# Side-chain replacements in a minibinder against a phage head-tail joining protein

The binder covered a surface of its target made up of loops, neighboring strands and a short stretch of helix, where charged side chains lay among aromatic and aliphatic ones. The target was a phage head-tail joining protein from Bacillota, possibly a single domain of it, and the binder was a helical miniprotein of 74 residues.

Target sequence: MRYFEADLIKKIPTDNKDELGNKIFGYIPIHVKECRTTEWTADDVNIYGRDITSGSRKILVKPLNEPLKDIVKISIDNNEYDILSKKDLGRWILFVVKGFRI

Starting binder: SSMSYEEIMKEVREIAKEDKVSAQELYDAMVGHVKGGPGAEAYERVKKKISFEDRVMLPVIIEDLKEEEEEEEQ

A model of the two together, with the target as the first chain:
């Protein structure tokens, strides 16, 4: 298995507000060293359809000391990808991302 | 109730041994490259042993077994 490195992008509030009083957010990278992909099954293609399964990838990372709700993007080789879903599998955390190719 | 990665891995290993199939054969059935034969039959037995909710772990486990078998060939 080949592992790759990534940055999980954590969204945090700042003390700043824009001209309309809306909160301004910061983004902090959390570096992770042991990321891998996993395949969509034939059952997944039947359940979710080819649009989702061919346009998205499953990425696994090791458990984090960070809340998952604050992780909003994944950066790999300086490319940012939107996270479509997150699931804690125990030994792995599963992220489904749009557009990522190895 | 849900099973751990280790519990599911144990079930997959047992079925693969009983049915005399490799992790590659399980993988090919799982991804739909093969529709019948011993690998497909073993994969169906694996699915019956676990809950629908736990099936998300099967690609991970079967890929880990493939890697293990490839390393043993070295």
């Amino acid at each position: 298995m080949r592992y790759f490195e990534a940055d999980l992008i954590k969204k945090i509030p700042t003390d700043n507000k824009d001209e309309l009083g809306n909160k301004i957010f910061g983004y902090i990278p959390i570096h992770v060293k042991e990321c891998r992909t996993t395949e969509w099954t034939a059952d997944d293609v039947n359940i979710y359809g080819r649009d989702i399964t061919s346009g998205s990838r499953k990425i696994l990372v090791k458990p984090l000391n960070e809340p998952l709700k604050d992780i909003v993007k994944i950066s790999i080789d300086n490319n940012e990808y939107d996270i479509l879903s997150k699931k804690d599998l125990g030994r792995w955390i599963l992220f489904v991302v749009k557009g990522f190719r190895i | 109730s849900s099973m751990s990665y280790e519990e599911i891995m144990k079930e997959v290993r047992e079925i693969a041994k009983e049915d005399k199939v490799s992790a590659q054969e399980l993988y090919d059935a799982m991804v739909g490259h093969v529709k019948g034969g011993p690998g497909a039959e073993a994969y169906e037995r694996v699915k019956k042993k676990i809950s629908f909710e736990d099936r998300v772990m099967l690609p991970v486990i079967i890929e880990d077994l493939k890697e293990e078998e490839e390393e043993e060939e070295q």

All structures and binding effects here were computed with a model, and none was measured. Each variant was made from, and compared with, the current lead, meaning the best design up to that point.

## M9L/V56I

Binder M9, in helix 1, had no lasting contact with the target, while V56, in helix 4, only grazed target K87 and L94. With both replaced, predicted affinity rose, and this variant became the current lead. L9 stayed out of the interface, but I56 rested against target Y48, K58 and L94. Its extra carbon probably filled that space better, although neither replacement was tried alone.

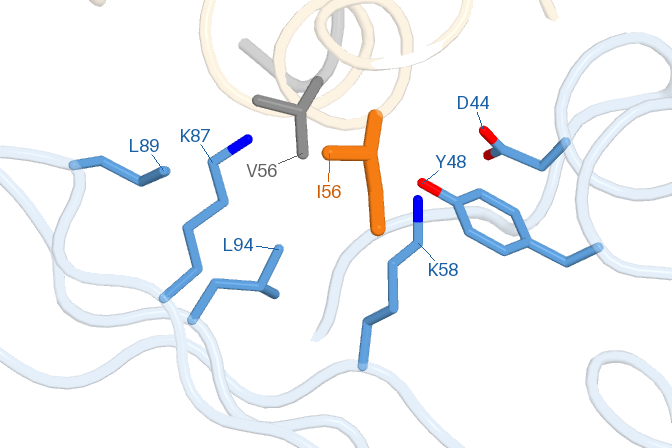
V56I near target Y48, K58, K87 and L94, with the old side chain gray, the new one orange and target residues blue. Throughout, dashed lines are the polar contacts of just the one model drawn; the description keeps to bonds found in a majority of the models.

## M57W

Binder M57, in helix 4, lay against target L89. Tryptophan here made the modelled interface deteriorate sharply. W57 reached target K87 and L94 as well as L89, but the backbone of binder V60 lost its hydrogen bond to target R36. The rigid ring may have gained its contacts by unseating the helix.

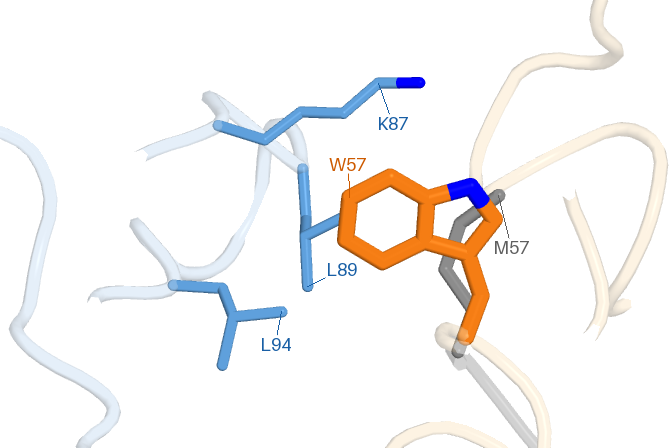
M57W with target K87, L89 and L94.

## V60R

The side chain of binder V60, in helix 4, sat among target L60, L89 and W92. Predicted affinity was far lower with arginine, and the model could not place the binder reliably. A long, charged residue presumably did not fit this nonpolar patch, especially with the positive target R36 nearby.

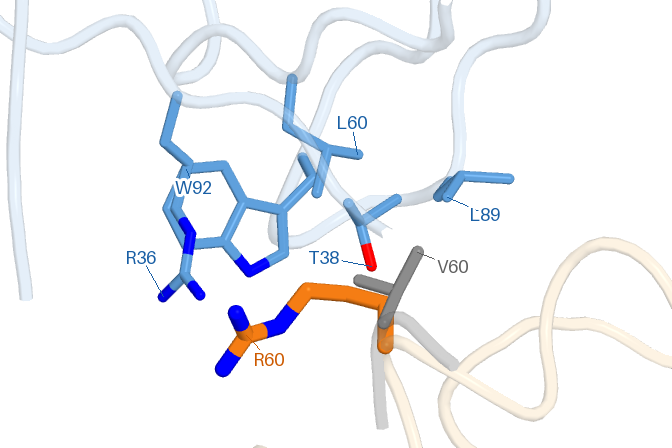
V60R with target R36, L60, L89 and W92.

## I56Q

Binder I56 touched target Y48, K58 and L94. Its replacement by glutamine was computed to be strongly unfavorable. Q56 kept only the contact with L94, suggesting that a flexible side chain with a polar tip was a poor substitute for branched hydrocarbon.

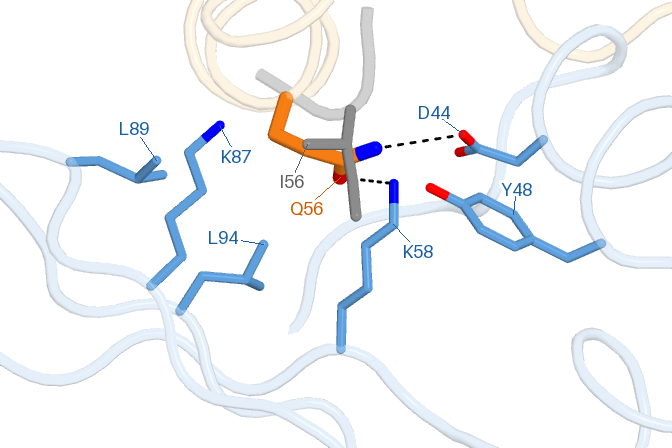
I56Q with target Y48, K58 and L94.

## P59S/E63Q

In helix 4, binder P59 brushed target T38, E39, T41, D44 and K58, while E63 formed a salt bridge with target R36 and hydrogen-bonded to T38. Predicted affinity fell steeply for the pair. S59 gained a hydrogen bond to target K58, but Q63 merely leaned on T38, with neither polar interaction left. Loss of the negative charge was a plausible cause, though the serine could also have contributed.

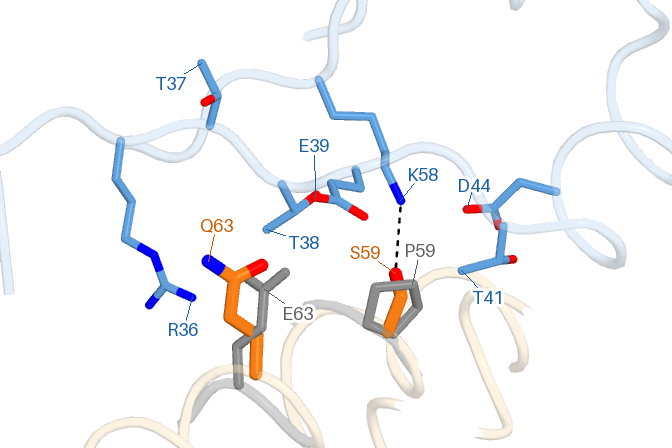
P59S/E63Q with target R36, T38, T41 and K58.

## Y5K

Binder Y5, in helix 1, rested on target L89 and R91. The modelled interface deteriorated greatly with lysine in its place. The binder settled in a different position, where K5 hydrogen-bonded to target Y3. The broad ring had probably helped seat helix 1, whereas lysine offered less surface and a charge that R91 would repel.

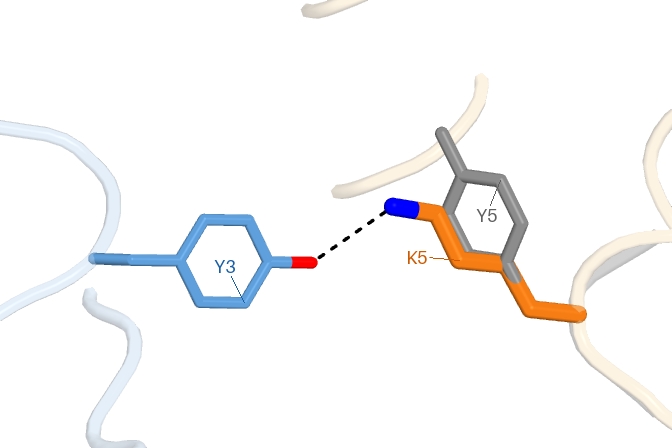
Y5K with target Y3, showing the old binder laid onto the new pose.

## Y27R

Binder Y27, in helix 2, made a hydrogen bond to target E39. For the arginine variant, predicted affinity was much lower. R27 did form a salt bridge with E39, but binder V60 lost its hold on target R36 and L89. An ion pair that competes with water may have been too little to offset that disturbance.

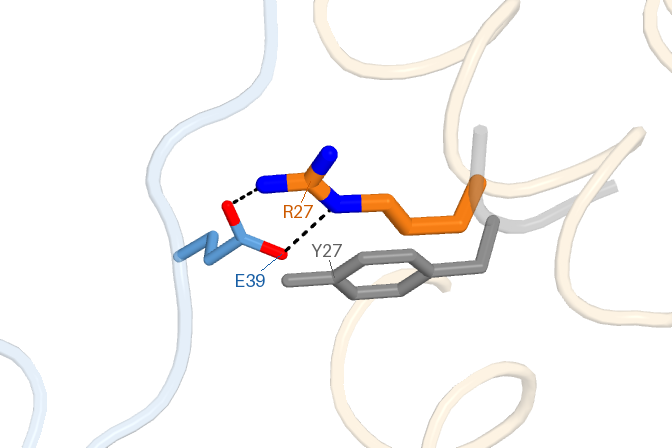
Y27R with target E39.

## D64A

Binder D64, in helix 4, formed a salt bridge with target R36 and a hydrogen bond with W92. Trimming it to alanine was computed to be highly unfavorable, and no dependable binding arrangement emerged. A methyl group can make neither interaction, so the carboxylate had likely served as an anchor.

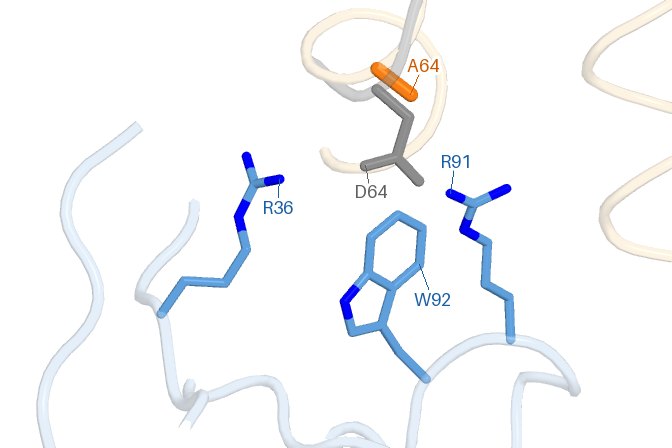
D64A with target R36, R91 and W92.

## V60I

Binder V60 contacted target L60, L89 and W92, with its backbone bonded to R36. Isoleucine left predicted affinity about the same, and the current lead kept valine. I60 preserved the backbone bond and the contacts with target L60 and W92, trading L89 for L94. The site apparently tolerated a little more hydrocarbon without rewarding it.

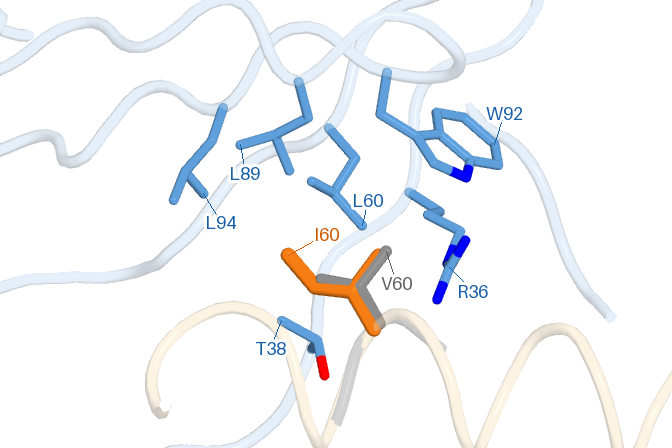
V60I with target R36, L60, L89, W92 and L94.

## E63K

Binder E63 paired with target R36 and hydrogen-bonded to T38. When its charge was reversed, predicted affinity fell drastically, and the binder's placement became uncertain. Lysine would put a positive charge next to the arginine. Together with P59S/E63Q, this suggested a need for an acidic residue at position 63.

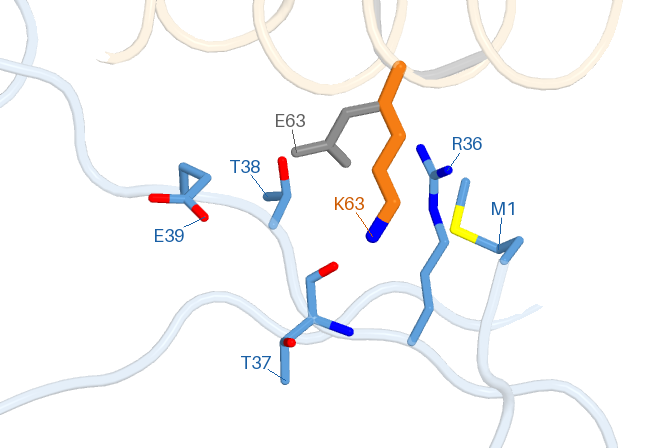
E63K with target R36, T38 and E39, showing the variant laid onto the earlier design's pose.

## R55Y

Binder R55, in helix 4, lay against target I47. With tyrosine the modelled interface improved, and the variant took over as the current lead. Y55 touched both target I47 and D43, and binder E6 gained a salt bridge to target R91. A largely nonpolar ring may have suited the isoleucine better than a charged side chain did.

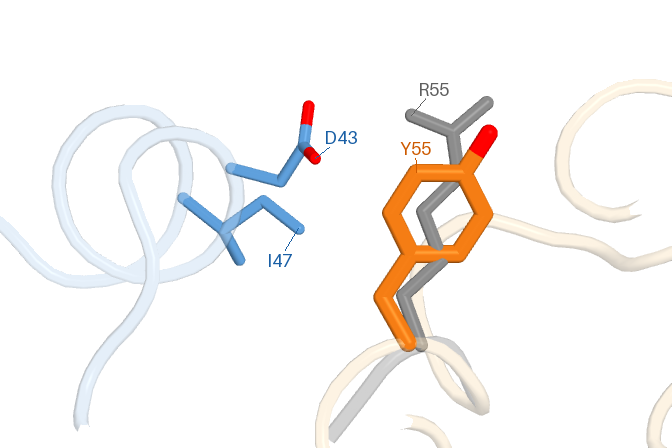
R55Y with target D43 and I47.

## K48S

Binder K48, in helix 3, made no consistent contact with the target. Predicted affinity was essentially unchanged by serine, and the replacement was not kept. S48 likewise stayed clear of the target, which probably explained the indifference.

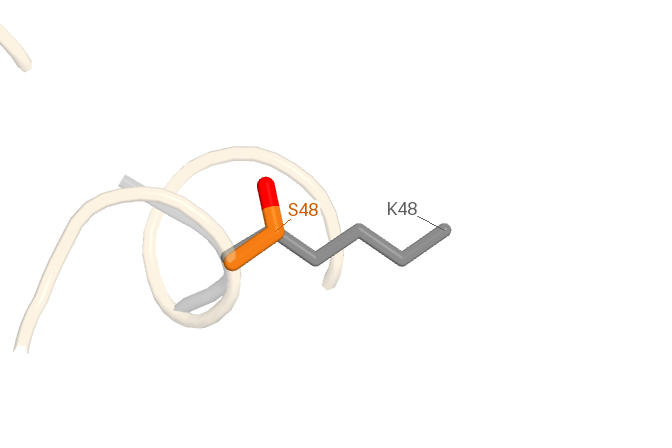
K48S, with no target residue close enough to be drawn.

## F52L/I56A

In helix 4 of the current lead, F52 touched target I47, and I56 nestled against target W40, Y48, K58 and L94. Shrinking both was computed to be very unfavorable. L52 lost contact with the target, and A56 only skimmed target K87, L89 and L94. Reduced nonpolar packing was the likely reason, but this variant could not apportion the loss between the two sites.

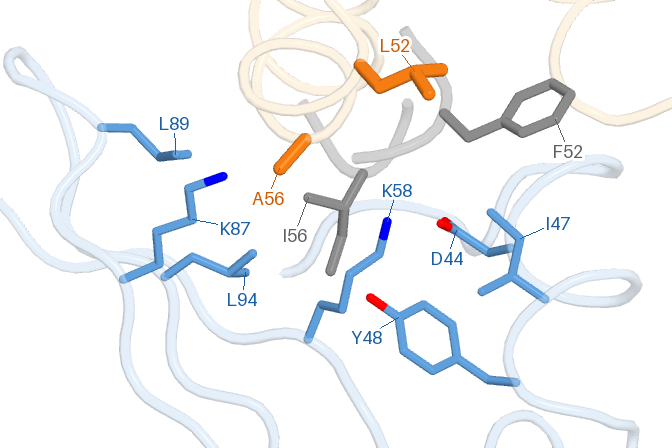
F52L/I56A with target I47, Y48, K58 and L94.

## S2P

Binder S2, in the loop before helix 1, had no persistent partner on the target. Proline made no appreciable difference to predicted affinity and was not carried forward. P2 also stayed off the target, and the hydrogen bond from binder E67 to the backbone of target M1 disappeared at no evident cost.

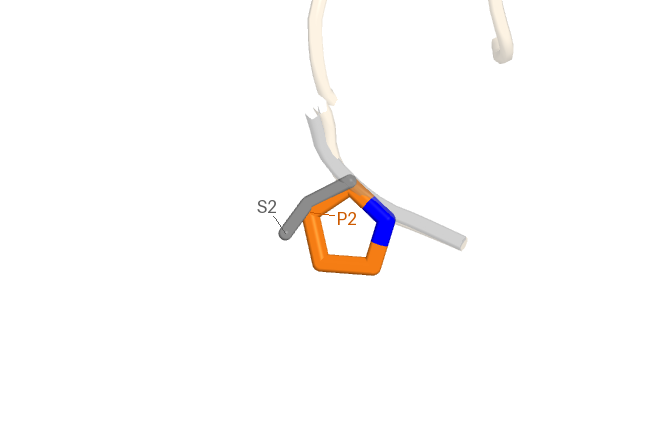
S2P, with no target residue near enough to be shown.

## I56A

This variant replaced only binder I56, the neighbor of target W40, Y48, K58 and L94. Predicted affinity was far lower. A56 made just glancing contact with target D44, I47 and Y48. Alanine alone was thus enough for a large loss, consistent with a need for nonpolar bulk here, while the effect of F52L remained unknown.

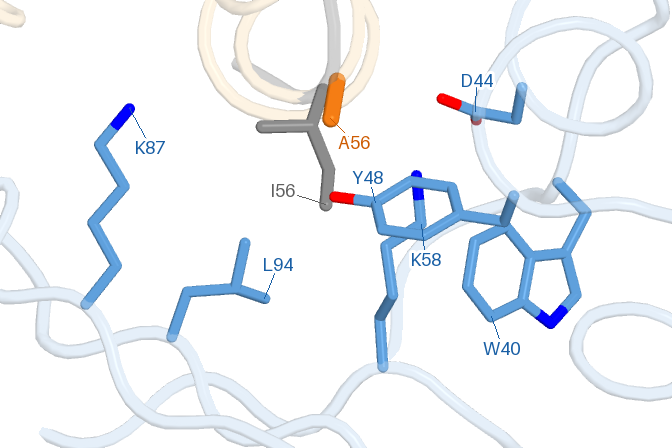
I56A with target W40, Y48, K58 and L94.

## D64L

Binder D64 engaged target R36 through a salt bridge and W92 through a hydrogen bond. Leucine caused the modelled interface to deteriorate severely. L64 still lay against both target residues but could make neither bond. Occupying the space was apparently no substitute for the carboxylate.

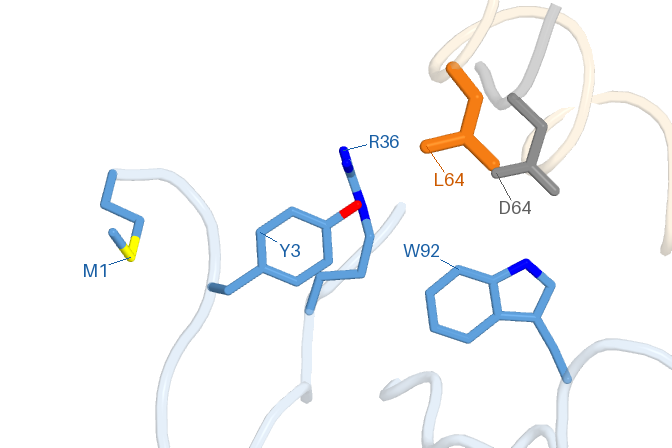
D64L with target R36 and W92.

## D64N/E67R

Binder D64 bonded to target R36 and W92, and E67, a turn further along helix 4, touched target M1 and hydrogen-bonded to its backbone. Predicted affinity fell a long way with the two replacements, and the model found no convincing complex. Asparagine resembles aspartate but lacks its charge, so the result fitted the other variants at position 64. The added arginine could also have been responsible.

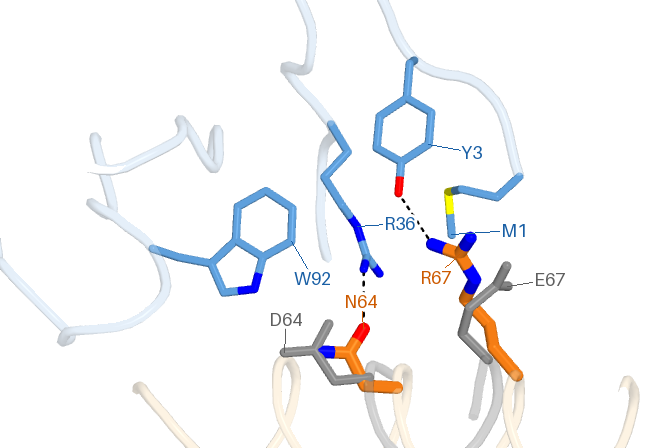
D64N/E67R with target M1, Y3, R36 and W92.

## V60P

Binder V60 lay against target L60, L89 and W92 and made a backbone hydrogen bond to R36. Predicted affinity was higher with proline, and this variant became the current lead. P60 kept the backbone bond and rested on target T38 and L60. Elsewhere, binder Y5 reached target W92 and binder M30 formed a backbone-to-backbone hydrogen bond with target A42, while binder Y43, K47 and Y55 each lost an interaction with target D43.

Proline often disrupts helices, but its compact ring may have adjusted helix 4 so that the binder sat better. The contacts alone did not establish the reason.

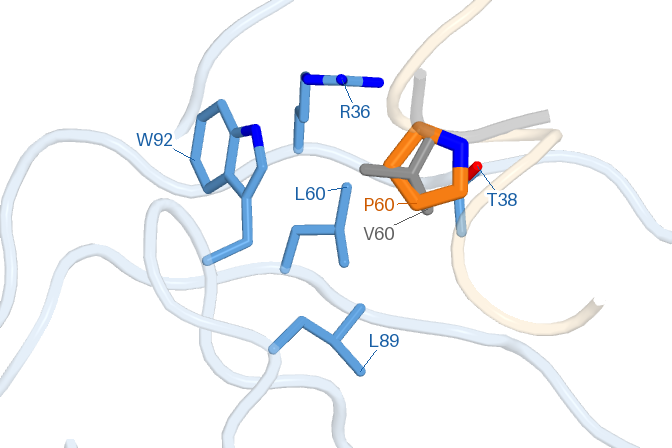
V60P with target R36, T38, L60, L89 and W92.

## The design with M9L/R55Y/V56I/V60P

The last lead was the best design overall. Its predicted affinity was far higher than that of the starting binder, and its interface was modelled with confidence.

Final binder: SSMSYEEILKEVREIAKEDKVSAQELYDAMVGHVKGGPGAEAYERVKKKISFEDYIMLPPIIEDLKEEEEEEEQ

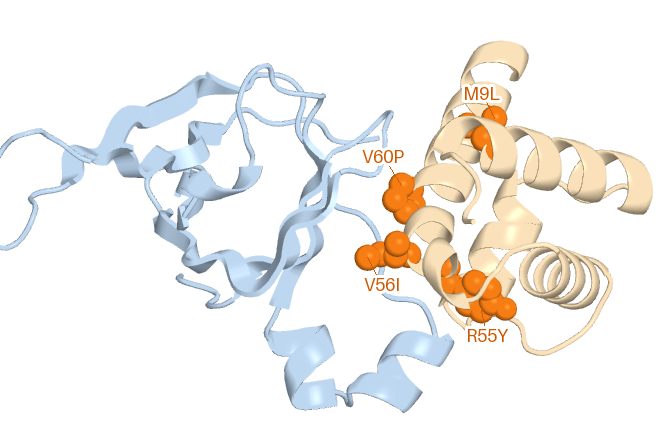
The whole final complex, with the target pale blue, the binder pale orange and side chains that differ from the start as orange spheres.

## What the predictions favored against this target

Helix 4 carried most of the modelled interface. The predictions favored acidic residues at binder positions 63 and 64, both paired with target R36. In the final complex, E63 also hydrogen-bonded to target T38 and the backbone of E39, while D64 engaged target R91 and W92. Every variant that removed either charge had much lower predicted affinity.

Nonpolar side chains of suitable size were favored near target L60, L89 and L94. Binder position 56 did best with isoleucine and poorly with alanine or glutamine. Position 60 preferred proline and accepted valine or isoleucine, and position 57 preferred methionine to tryptophan.

Tyrosine was favored over basic residues at binder position 5, against target L89, R91 and W92, and at position 27, beside target E39. It was also favored at position 55, although Y55 was not among the main contacts of the final complex. The replacements at binder positions 2 and 48, away from the target, were computed to be neutral.

The predictions argued against positive charge near target R36 and R91, excess bulk beside target L89, and a small or polar residue at binder position 56. A new salt bridge or extra contact did not ensure higher predicted affinity when existing interactions were lost along with it.